# Mutating an antibody Fv against the bacterial toxin RelE

Target, addiction module toxin RelE: MRIIARSTLREFWQLHADAEQPLKAWFQDVRNLKWTSPADIKAIYANASILPNNRVVFNIKGNNYRIIVHVRYDLGIVFIRFVGTHQEYDNIEATTI

Starting antibody Fv: VH: EVQLQESGPSLVKPSQTLSLTCSVTGDSITNDDVSWIRKFPGNKLEYMGYIDDDDVTDYHPSLKSRISITRDTSKNQYYLQLNSVTTEDTATYYCASTDDMVWGAGTTVTVSS VL: DIVLTQSPATLSVTPGDSVSLSCRASQSVEEVVHWYQQKSHESPRLLIKYSYKLVSGIPSRFSGSGSGTDFTLSINSVETEDFGMYFCQQDLLPPDTFGGGTKLEIK

Folding the sequences together gives this model.
């Protein structure tokens, strides 16, 4: 999958140093995967949440951090809509961000 | 800060191969995608292609038969080869970091006999 | 290839004027449009990424908007250092393409 954008993750881990290695690992893994449906994501990321409007929520470093993406399966692209702490996520509407 | 600098010949004869080097220096250890872009006389910009951190390349379809982009990670250098050049390849050539979206200073190449 | 059409080709203004530069894509590129400034003998300088995100260090008089096919770069109260060429780029659909540019010049 093409990921838009790595800089969003870098800006976050510059403020949260313990997120750097987990986010780099997630980025590298997803970049080397091809997703044509939500089932492809759940096959590898069993704890990912599949939401309406092609949103997916990933847990990073256990429950410390979350990523919300918008997936364009037809384009093979993952848009990063949010990266933050669990507490910041609780204040977000994942289906519209 | 990340800095990119292009180098190579300023004059190339028609039918020869244009070879350019992009040297990346500075604080960024981003093994990010590096793109090559050229600017023609008259200010038209053309994306040429990129190479990623897994050495996967993607080239502009009009250039695919004669372009090659490679890299040497030990030297932090990226290379452009353009085969069988014509006067229409006269341009200023830039390398750019894809993620940081930073451009090099550019190098002007004239294709003339 | 996605064609980006920039208009106007030349925009003549007096310092202090507010201006809008247009970039139109031949098909939807969502929000994946970037705006660059290029002055004579310089490399392009990124102003706005992903349609509306102001790059750190760029003056707040620059702003961007749009999604889909129609994109706008706005300069509120043009300053003398703002004169030069402006380019849009789409980076969603390969190959990446650039607009033909808008020249911002003093009236």
């Amino acid at each position: 999958m093409r990921i838009i954008a790595r800089s969003t993750l870098r800006e976050f881990w510059q403020l949260h140093a313990d997120a750097e290695q987990p986010l780099k690992a997630w980025f590298q893994d997803v970049r080397n995967l091809k997703w044509t449906s939500p089932a492809d994501i759940k096959a590898i990321y069993a704890n990912a949440s599949i939401l309406p409007n092609n949103r997916v929520v990933f847990n990073i470093k256990g429950n410390n951090y979350r990523i919300i993406v918008h997936v364009r399966y037809d384009l093979g692209i993952v848009f990063i809509r949010f990266v933050g702490t669990h507490q910041e996520y609780d204040n977000i509407e994942a289906t519209t961000i | 800060e990340v800095q990119l600098q292009e180098s190579g010949p300023s004059l190339v004869k028609p039918s020869q191969t244009l070879s350019l080097t992009c040297s990346v220096t500075g604080d960024s250890i981003t093994n990010d995608d590096v793109s090559w872009i050229r600017k023609f006389p008259g200010n038209k910009l053309e994306y040429m292609g990129y190479i990623d951190d897994d050495d996967v390349t993607d080239y502009h379809p009009s250039l695919k038969s004669r372009i090659s982009i490679t890299r040497d990670t030990s030297k932090n250098q990226y290379y452009l080869q353009l085969n069988s050049v014509t006067t229409e390849d006269t341009a200023t050539y830039y390398c750019a970091s894809t993620d940081d979206m930073v451009w090099g200073a550019g190098t002007t190449v004239t294709v003339s006999s | 290839d996605i064609v980006l059409t920039q208009s106007p080709a030349t925009l003549s203004v007096t310092p202090g004027d507010s201006v809008s530069l247009s970039c139109r894509a031949s098909q939807s590129v969502e929000e994946v449009v970037h705006w660059y400034q290029q002055k004579s003998h310089e490399s392009p300088r990124l102003l706005i990424k992903y349609s509306y995100k102001l790059v750190s260090g760029i003056p707040s008089r620059f702003s961007g908007s749009g999604s889909g096919t129609d994109f706008t770069l706005s300069i509120n109260s043009v300053e003398t250092e703002d004169f030069g060429m402006y380019f849009c780029q789409q980076d969603l659909l390969p190959p990446d393409t650039f607009g033909g540019g808008t020249k911002l010049e003093i009236k």

The site on RelE is rich in arginine. Heavy-chain Asp33 and Asp100 form salt bridges with target Arg31 and Arg10, while light-chain Glu30, Glu31 and Asp91 pair with target Arg72, Arg81 and Arg2, respectively. Light-chain Val32 and Tyr50 cover the target's nonpolar Ile4, Ala5 and Phe79.

Every structure and binding effect described here is predicted by computation, not measured. Residues are numbered sequentially along each chain, and each trial is compared with the best design so far.

## Trial 1: heavy-chain p.Asp99Trp + light-chain p.Asp91Gln

Replacing these aspartates weakens the modelled interaction. Heavy-chain Asp99 originally rests against target Arg6, and light-chain Asp91 holds target Arg2 through a salt bridge and a backbone hydrogen bond. The mutant cannot be placed reliably, so lost charge pairing is only a possible cause.

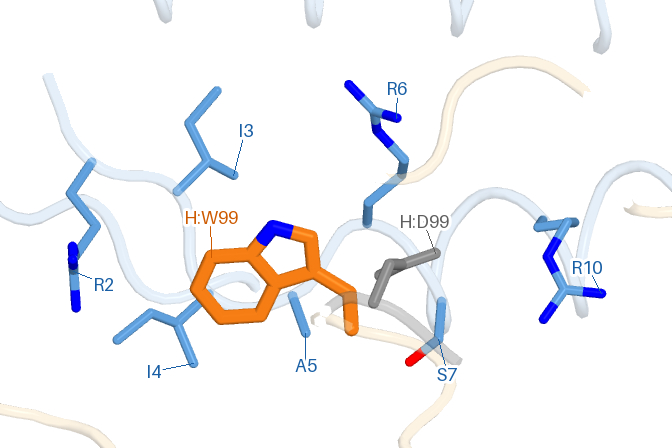
Heavy-chain p.Asp99Trp, with the old side chain gray, the new one orange, and target residues including Arg6 and Arg10 blue. Each close-up shows one of several predicted models, with close polar atoms joined by dashes; a bond that most other predictions lack is treated as absent in the text.

## Trial 2: heavy-chain p.Asp54Tyr

Tyrosine at this CDR-H2 position leaves predicted binding about the same. It trades a glancing contact with target Asn32 for a hydrogen bond to target Gln28, showing that a new hydrogen bond need not pay off. The mutation is dropped.

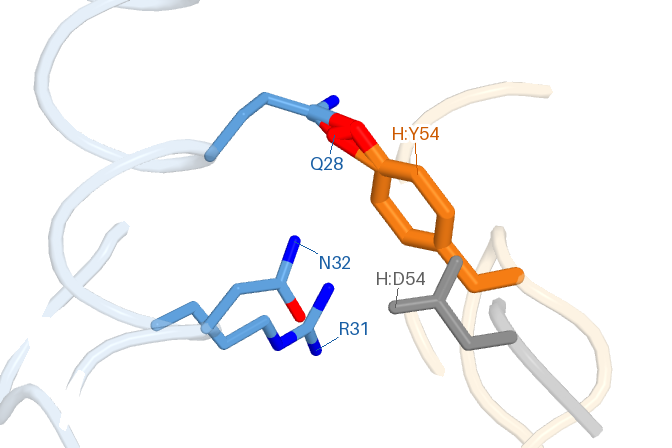
Heavy-chain p.Asp54Tyr with target Gln28, Arg31 and Asn32.

## Trial 3: heavy-chain p.Asp32Asn

With asparagine here in CDR-H1, the modelled interaction is essentially unchanged. The aspartate has no lasting contact and the amide only grazes target Arg6, so this charge seems dispensable. The starting design stays.

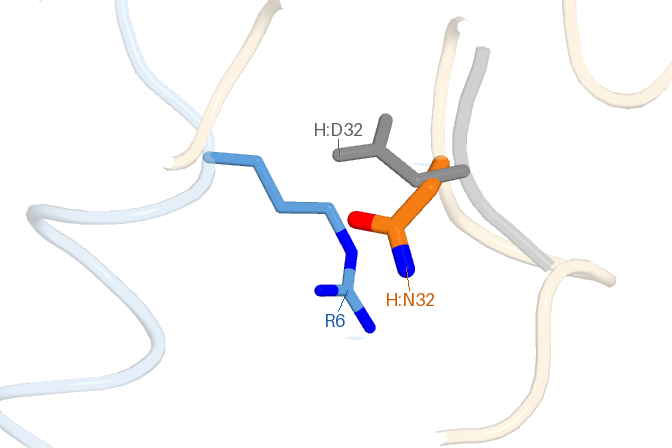
Heavy-chain p.Asp32Asn with target Arg6.

## Trial 4: heavy-chain p.Asp100Leu + light-chain p.Val33Leu

The double leucine mutant is expected to bind about as well, and is not kept. Heavy-chain Leu100 lies against target Arg10 instead of forming a salt bridge, and nonpolar contact may offset the lost pairing. Light-chain position 33 stays off the target.

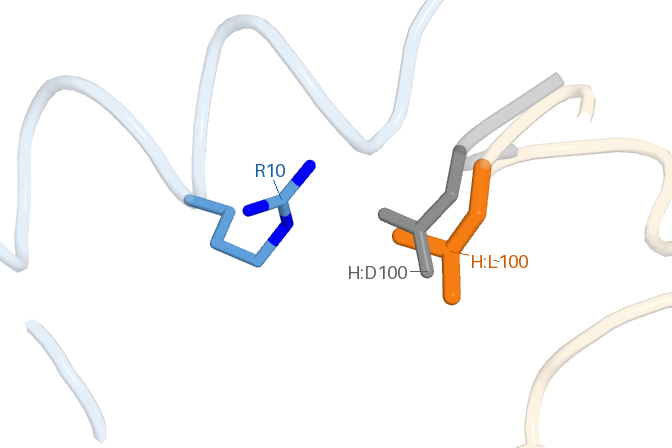
Heavy-chain p.Asp100Leu with target Arg10.

## Trial 5: light-chain p.Tyr50Arg

Arginine at this CDR-L2 position makes no clear difference to predicted binding. Tyrosine covers target Ile4 and Ala5, but the mutant's placement is uncertain, so contacts cannot explain the tolerance. Tyrosine stays.

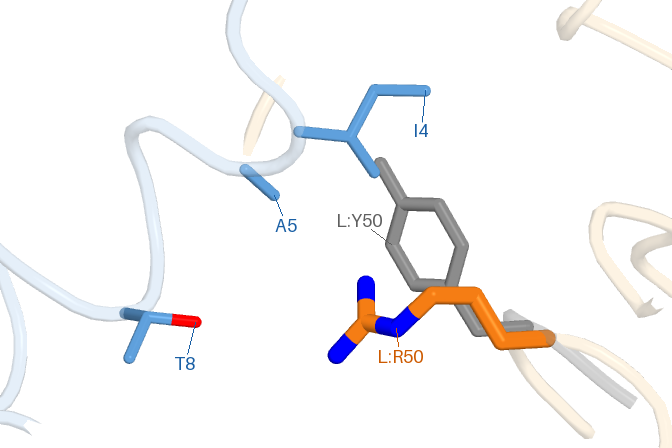
Light-chain p.Tyr50Arg with target Ile4, Ala5 and Thr8.

## Trial 6: heavy-chain p.Asp52Gln + light-chain p.Glu30Asp

This pair is expected to give a much stronger binder, which becomes the best design so far. The mutated positions keep their roles: heavy-chain Gln52 brushes target Arg31, and light-chain Asp30 pairs with target Arg72.

Elsewhere, target Arg6 gains a salt bridge from heavy-chain Asp53 and a backbone hydrogen bond with heavy-chain Asn31, while light-chain Val32 leaves target Ile4. The new hold on Arg6 plausibly explains the gain, though neither mutation can be credited alone.

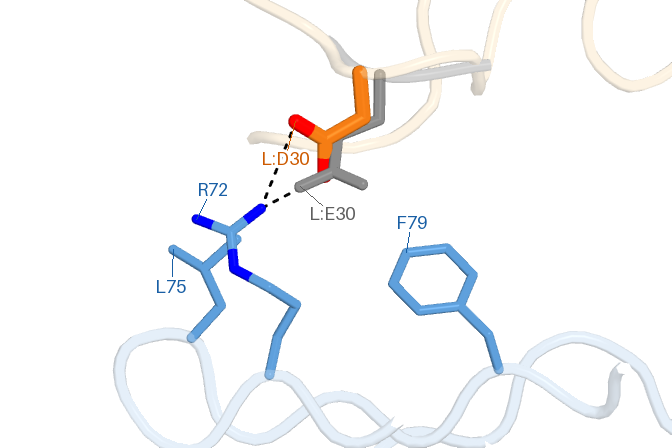
Light-chain p.Glu30Asp with target Arg72, Leu75 and Phe79.

## Trial 7: light-chain p.Tyr50Ile

The modelled interaction gets much weaker with isoleucine, so tyrosine stays. Its contact with target Ile4 and Ala5 gives way to an uncertain arrangement. Since arginine is tolerated in the earlier background, reach may matter more here than hydrophobicity.

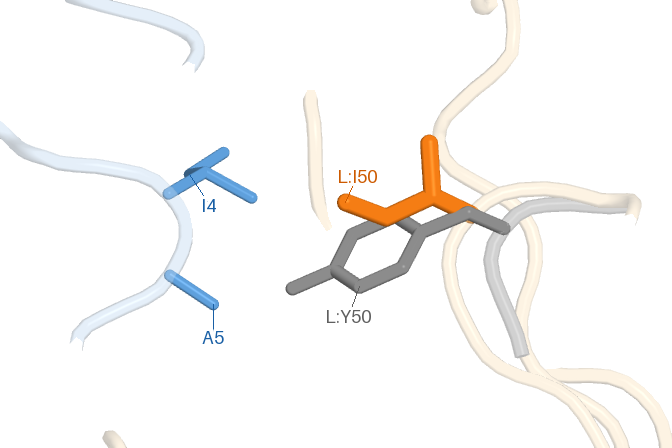
Light-chain p.Tyr50Ile with target Ile4 and Ala5.

## Trial 8: heavy-chain p.Gln52Glu + p.Asp55Gly + light-chain p.Glu31Gln

This triple mutant is expected to be a weaker binder and is discarded. Neutralizing light-chain Glu31 removes its salt bridge to target Arg81. Heavy-chain Glu52 still skims target Arg31 and heavy-chain position 55 remains out of contact, but heavy-chain Asp53 loses target Arg6. Either broken salt bridge could contribute.

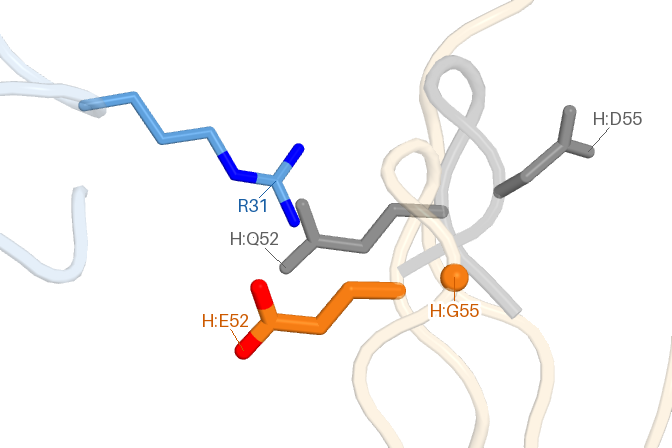
Heavy-chain p.Gln52Glu + p.Asp55Gly with target Arg31.

## Trial 9: light-chain p.Asp30Asn

Turning this acid into its amide weakens the modelled interaction. The salt bridge to target Arg72 becomes a hydrogen bond, and light-chain Leu92 loses its backbone hydrogen bond to target Arg2. The side chains are similar in size, which points to charge as the useful feature. Aspartate stays.

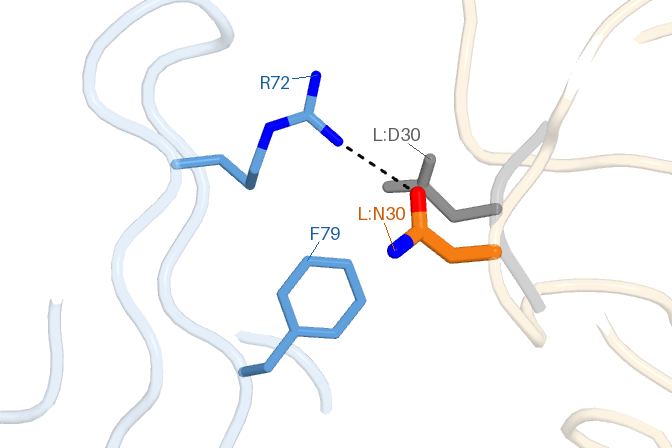
Light-chain p.Asp30Asn with target Arg72 and Phe79.

## Trial 10: heavy-chain p.Gln52Asp + light-chain p.Val32Ile

A much weaker binder is predicted for this pair, and neither mutation is kept. Heavy-chain position 52 still grazes target Arg31 and light-chain position 32 still meets target Phe79, yet heavy-chain Asp53 again loses target Arg6. That bridge is missing with either acid at position 52, suggesting that a neighboring negative charge disturbs it, although no trial isolates the effect.

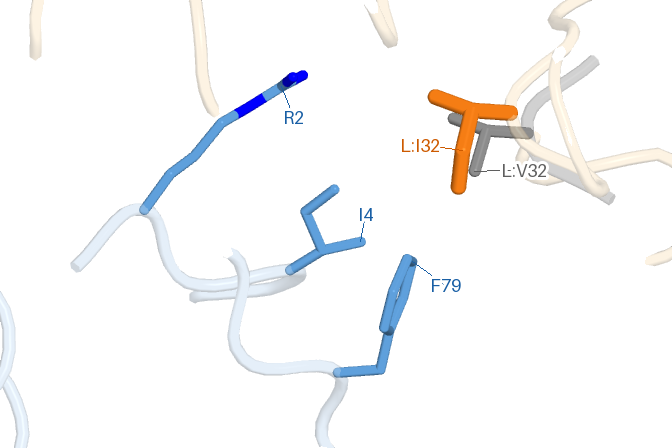
Light-chain p.Val32Ile with target Arg2, Ile4 and Phe79.

## Trial 11: heavy-chain p.Asp33Glu + light-chain p.Tyr50Pro + p.Leu92Trp

Together these mutations make the modelled interaction much weaker and are dropped. Beforehand, heavy-chain Asp33 bridges target Arg6 and Arg31, light-chain Tyr50 covers target Ile4 and Ala5, and light-chain Leu92 contacts target Arg2 and Leu75. No dependable complex emerges afterward, so the loss cannot be assigned to any one change.

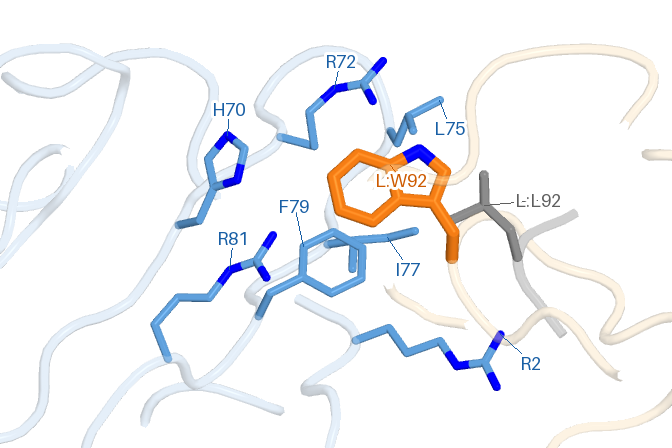
Light-chain p.Leu92Trp with target residues including Arg2, Leu75, Ile77 and Phe79.

## Trial 12: heavy-chain p.Val34Trp

With tryptophan here in CDR-H1, the modelled interaction gets stronger, and the mutation is carried forward. Neither side chain steadily touches RelE, and heavy-chain Asn31 loses its backbone hydrogen bond to target Arg6. The contacts do not explain the gain; an effect on loop shape is one possibility.

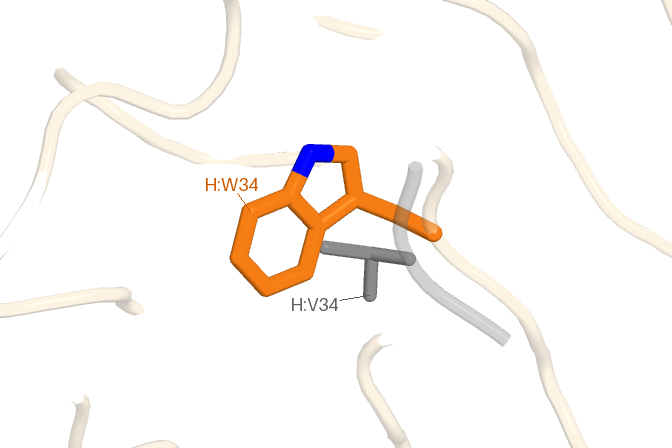
Heavy-chain p.Val34Trp, with no target residue close enough to be drawn.

## Trial 13: light-chain p.Asp91Gln + p.Leu92Phe

This CDR-L3 mutant is expected to be a much weaker binder and is set aside. Light-chain Gln91 keeps the backbone hydrogen bond to target Arg2 but loses the salt bridge. Light-chain Phe92 loses its own backbone bond to Arg2 and touches target Leu75 and Phe79 rather than Leu75 and Ile77.

Light-chain Pro94 gains contact with target Arg2, but light-chain Asp30 and Glu31 lose their bridges to target Arg72 and Arg81. The new packing apparently cannot replace these charge pairs.

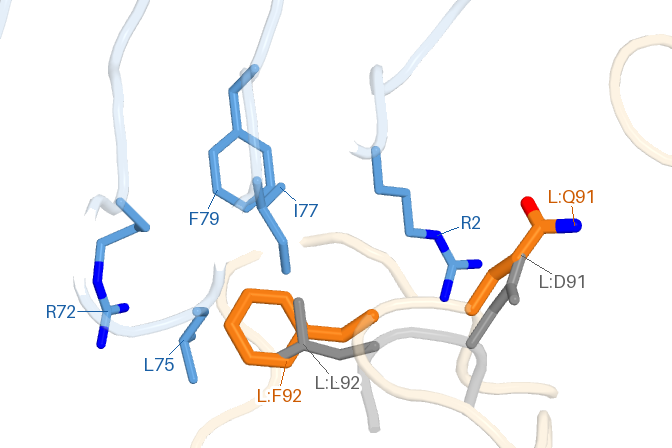
Light-chain p.Asp91Gln + p.Leu92Phe with target Arg2, Arg72, Leu75, Ile77 and Phe79.

## Trial 14: heavy-chain p.Asp32Asn + p.Asp55Gly + p.Asp100Glu

These mutations strengthen the modelled interaction, and all join the best design so far. As before, heavy-chain position 32 brushes target Arg6, position 55 has no steady partner, and position 100 pairs with target Arg10. Glutamate's reach or glycine's flexibility might help, but the contacts reveal no cause.

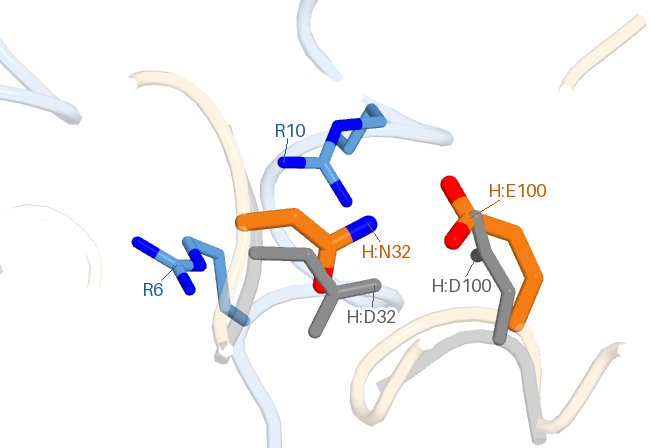
Heavy-chain p.Asp32Asn + p.Asp100Glu with target Arg6 and Arg10.

## Trial 15: heavy-chain p.Asn32Trp + p.Asp53Asn

Predicted binding gets much weaker with this pair, which is discarded. Heavy-chain Trp32 leans on target Arg6 and Arg10, where asparagine only grazes Arg6. However, heavy-chain position 53 exchanges salt bridges to target Arg6 and Arg31, plus a hydrogen bond to target Gln28, for a hydrogen bond to Arg31.

Heavy-chain Asp33 and Asp99 also lose their bridges to target Arg6, and heavy-chain Asn31 loses a backbone bond to target Arg10. The collapse of this network is the likely cost.

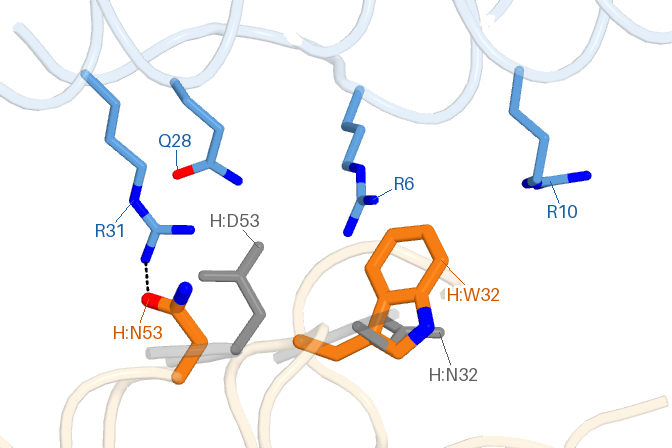
Heavy-chain p.Asn32Trp + p.Asp53Asn with target Arg6, Arg10, Gln28 and Arg31.

## Trial 16: heavy-chain p.Asp53Ile

The isoleucine mutant is expected to be a much weaker binder, so aspartate stays. Its salt bridges and hydrogen bond give way to faint contacts with target Arg6, Phe27 and Arg31. Heavy-chain Asn31 regains a backbone bond to target Arg6, but heavy-chain Asp33 loses its bridge there. Heavy-chain Gln52 and light-chain Leu93 also lose their packing against target Arg31 and Leu75, respectively. This single mutation suggests that Asp53 anchors the surrounding interface.

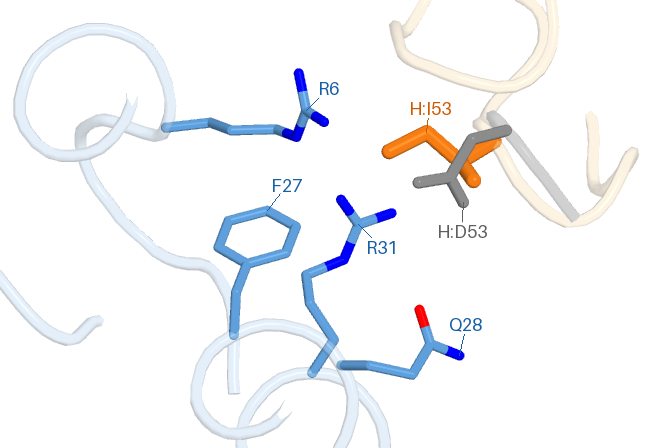
Heavy-chain p.Asp53Ile with target Arg6, Phe27, Gln28 and Arg31.

## The resulting design

The best design overall comes from trial 14: VH: EVQLQESGPSLVKPSQTLSLTCSVTGDSITNNDWSWIRKFPGNKLEYMGYIQDDGVTDYHPSLKSRISITRDTSKNQYYLQLNSVTTEDTATYYCASTDEMVWGAGTTVTVSS VL: DIVLTQSPATLSVTPGDSVSLSCRASQSVDEVVHWYQQKSHESPRLLIKYSYKLVSGIPSRFSGSGSGTDFTLSINSVETEDFGMYFCQQDLLPPDTFGGGTKLEIK

It carries heavy-chain p.Asp32Asn + p.Val34Trp + p.Asp52Gln + p.Asp55Gly + p.Asp100Glu and light-chain p.Glu30Asp. Its interface is confidently modelled, and it is expected to be a much stronger binder than the start.

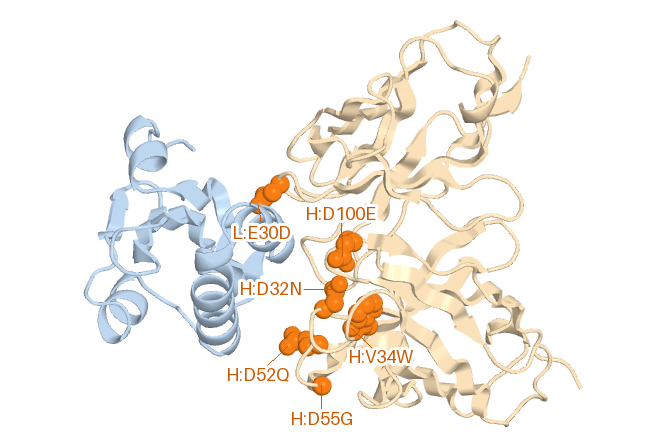
The whole complex, with RelE pale blue, the Fv pale orange, and side chains that differ from the start as orange spheres.

## What RelE wants from a binder

The predictions favor well-placed acids facing the target's arginines. On the helical side, heavy-chain Asp33 and Asp53 share target Arg6 and Arg31, heavy-chain Asp99 bridges target Arg6 and Arg10, and heavy-chain Glu100 pairs with target Arg10, though leucine appears tolerated there. On the strands, light-chain Asp30, Glu31 and Asp91 meet target Arg72, Arg81 and Arg2. Light-chain Lys49 supplies the opposite charge for target Glu11.

For the nonpolar patch, the predictions favor keeping light-chain Tyr50 over target Ile4 and Ala5, light-chain Val32 on target Phe79, and light-chain Leu92 and Leu93 on target Leu75.

They disfavor neutralizing heavy-chain Asp53 or light-chain Asp30, and putting isoleucine at light-chain position 50. Less certainly, because the evidence comes from combined mutations, they also disfavor neutralizing light-chain Glu31 or Asp91, an aromatic ring at light-chain position 92, and an acid in place of heavy-chain Gln52. Negative charge appears to help where it pairs directly with an arginine.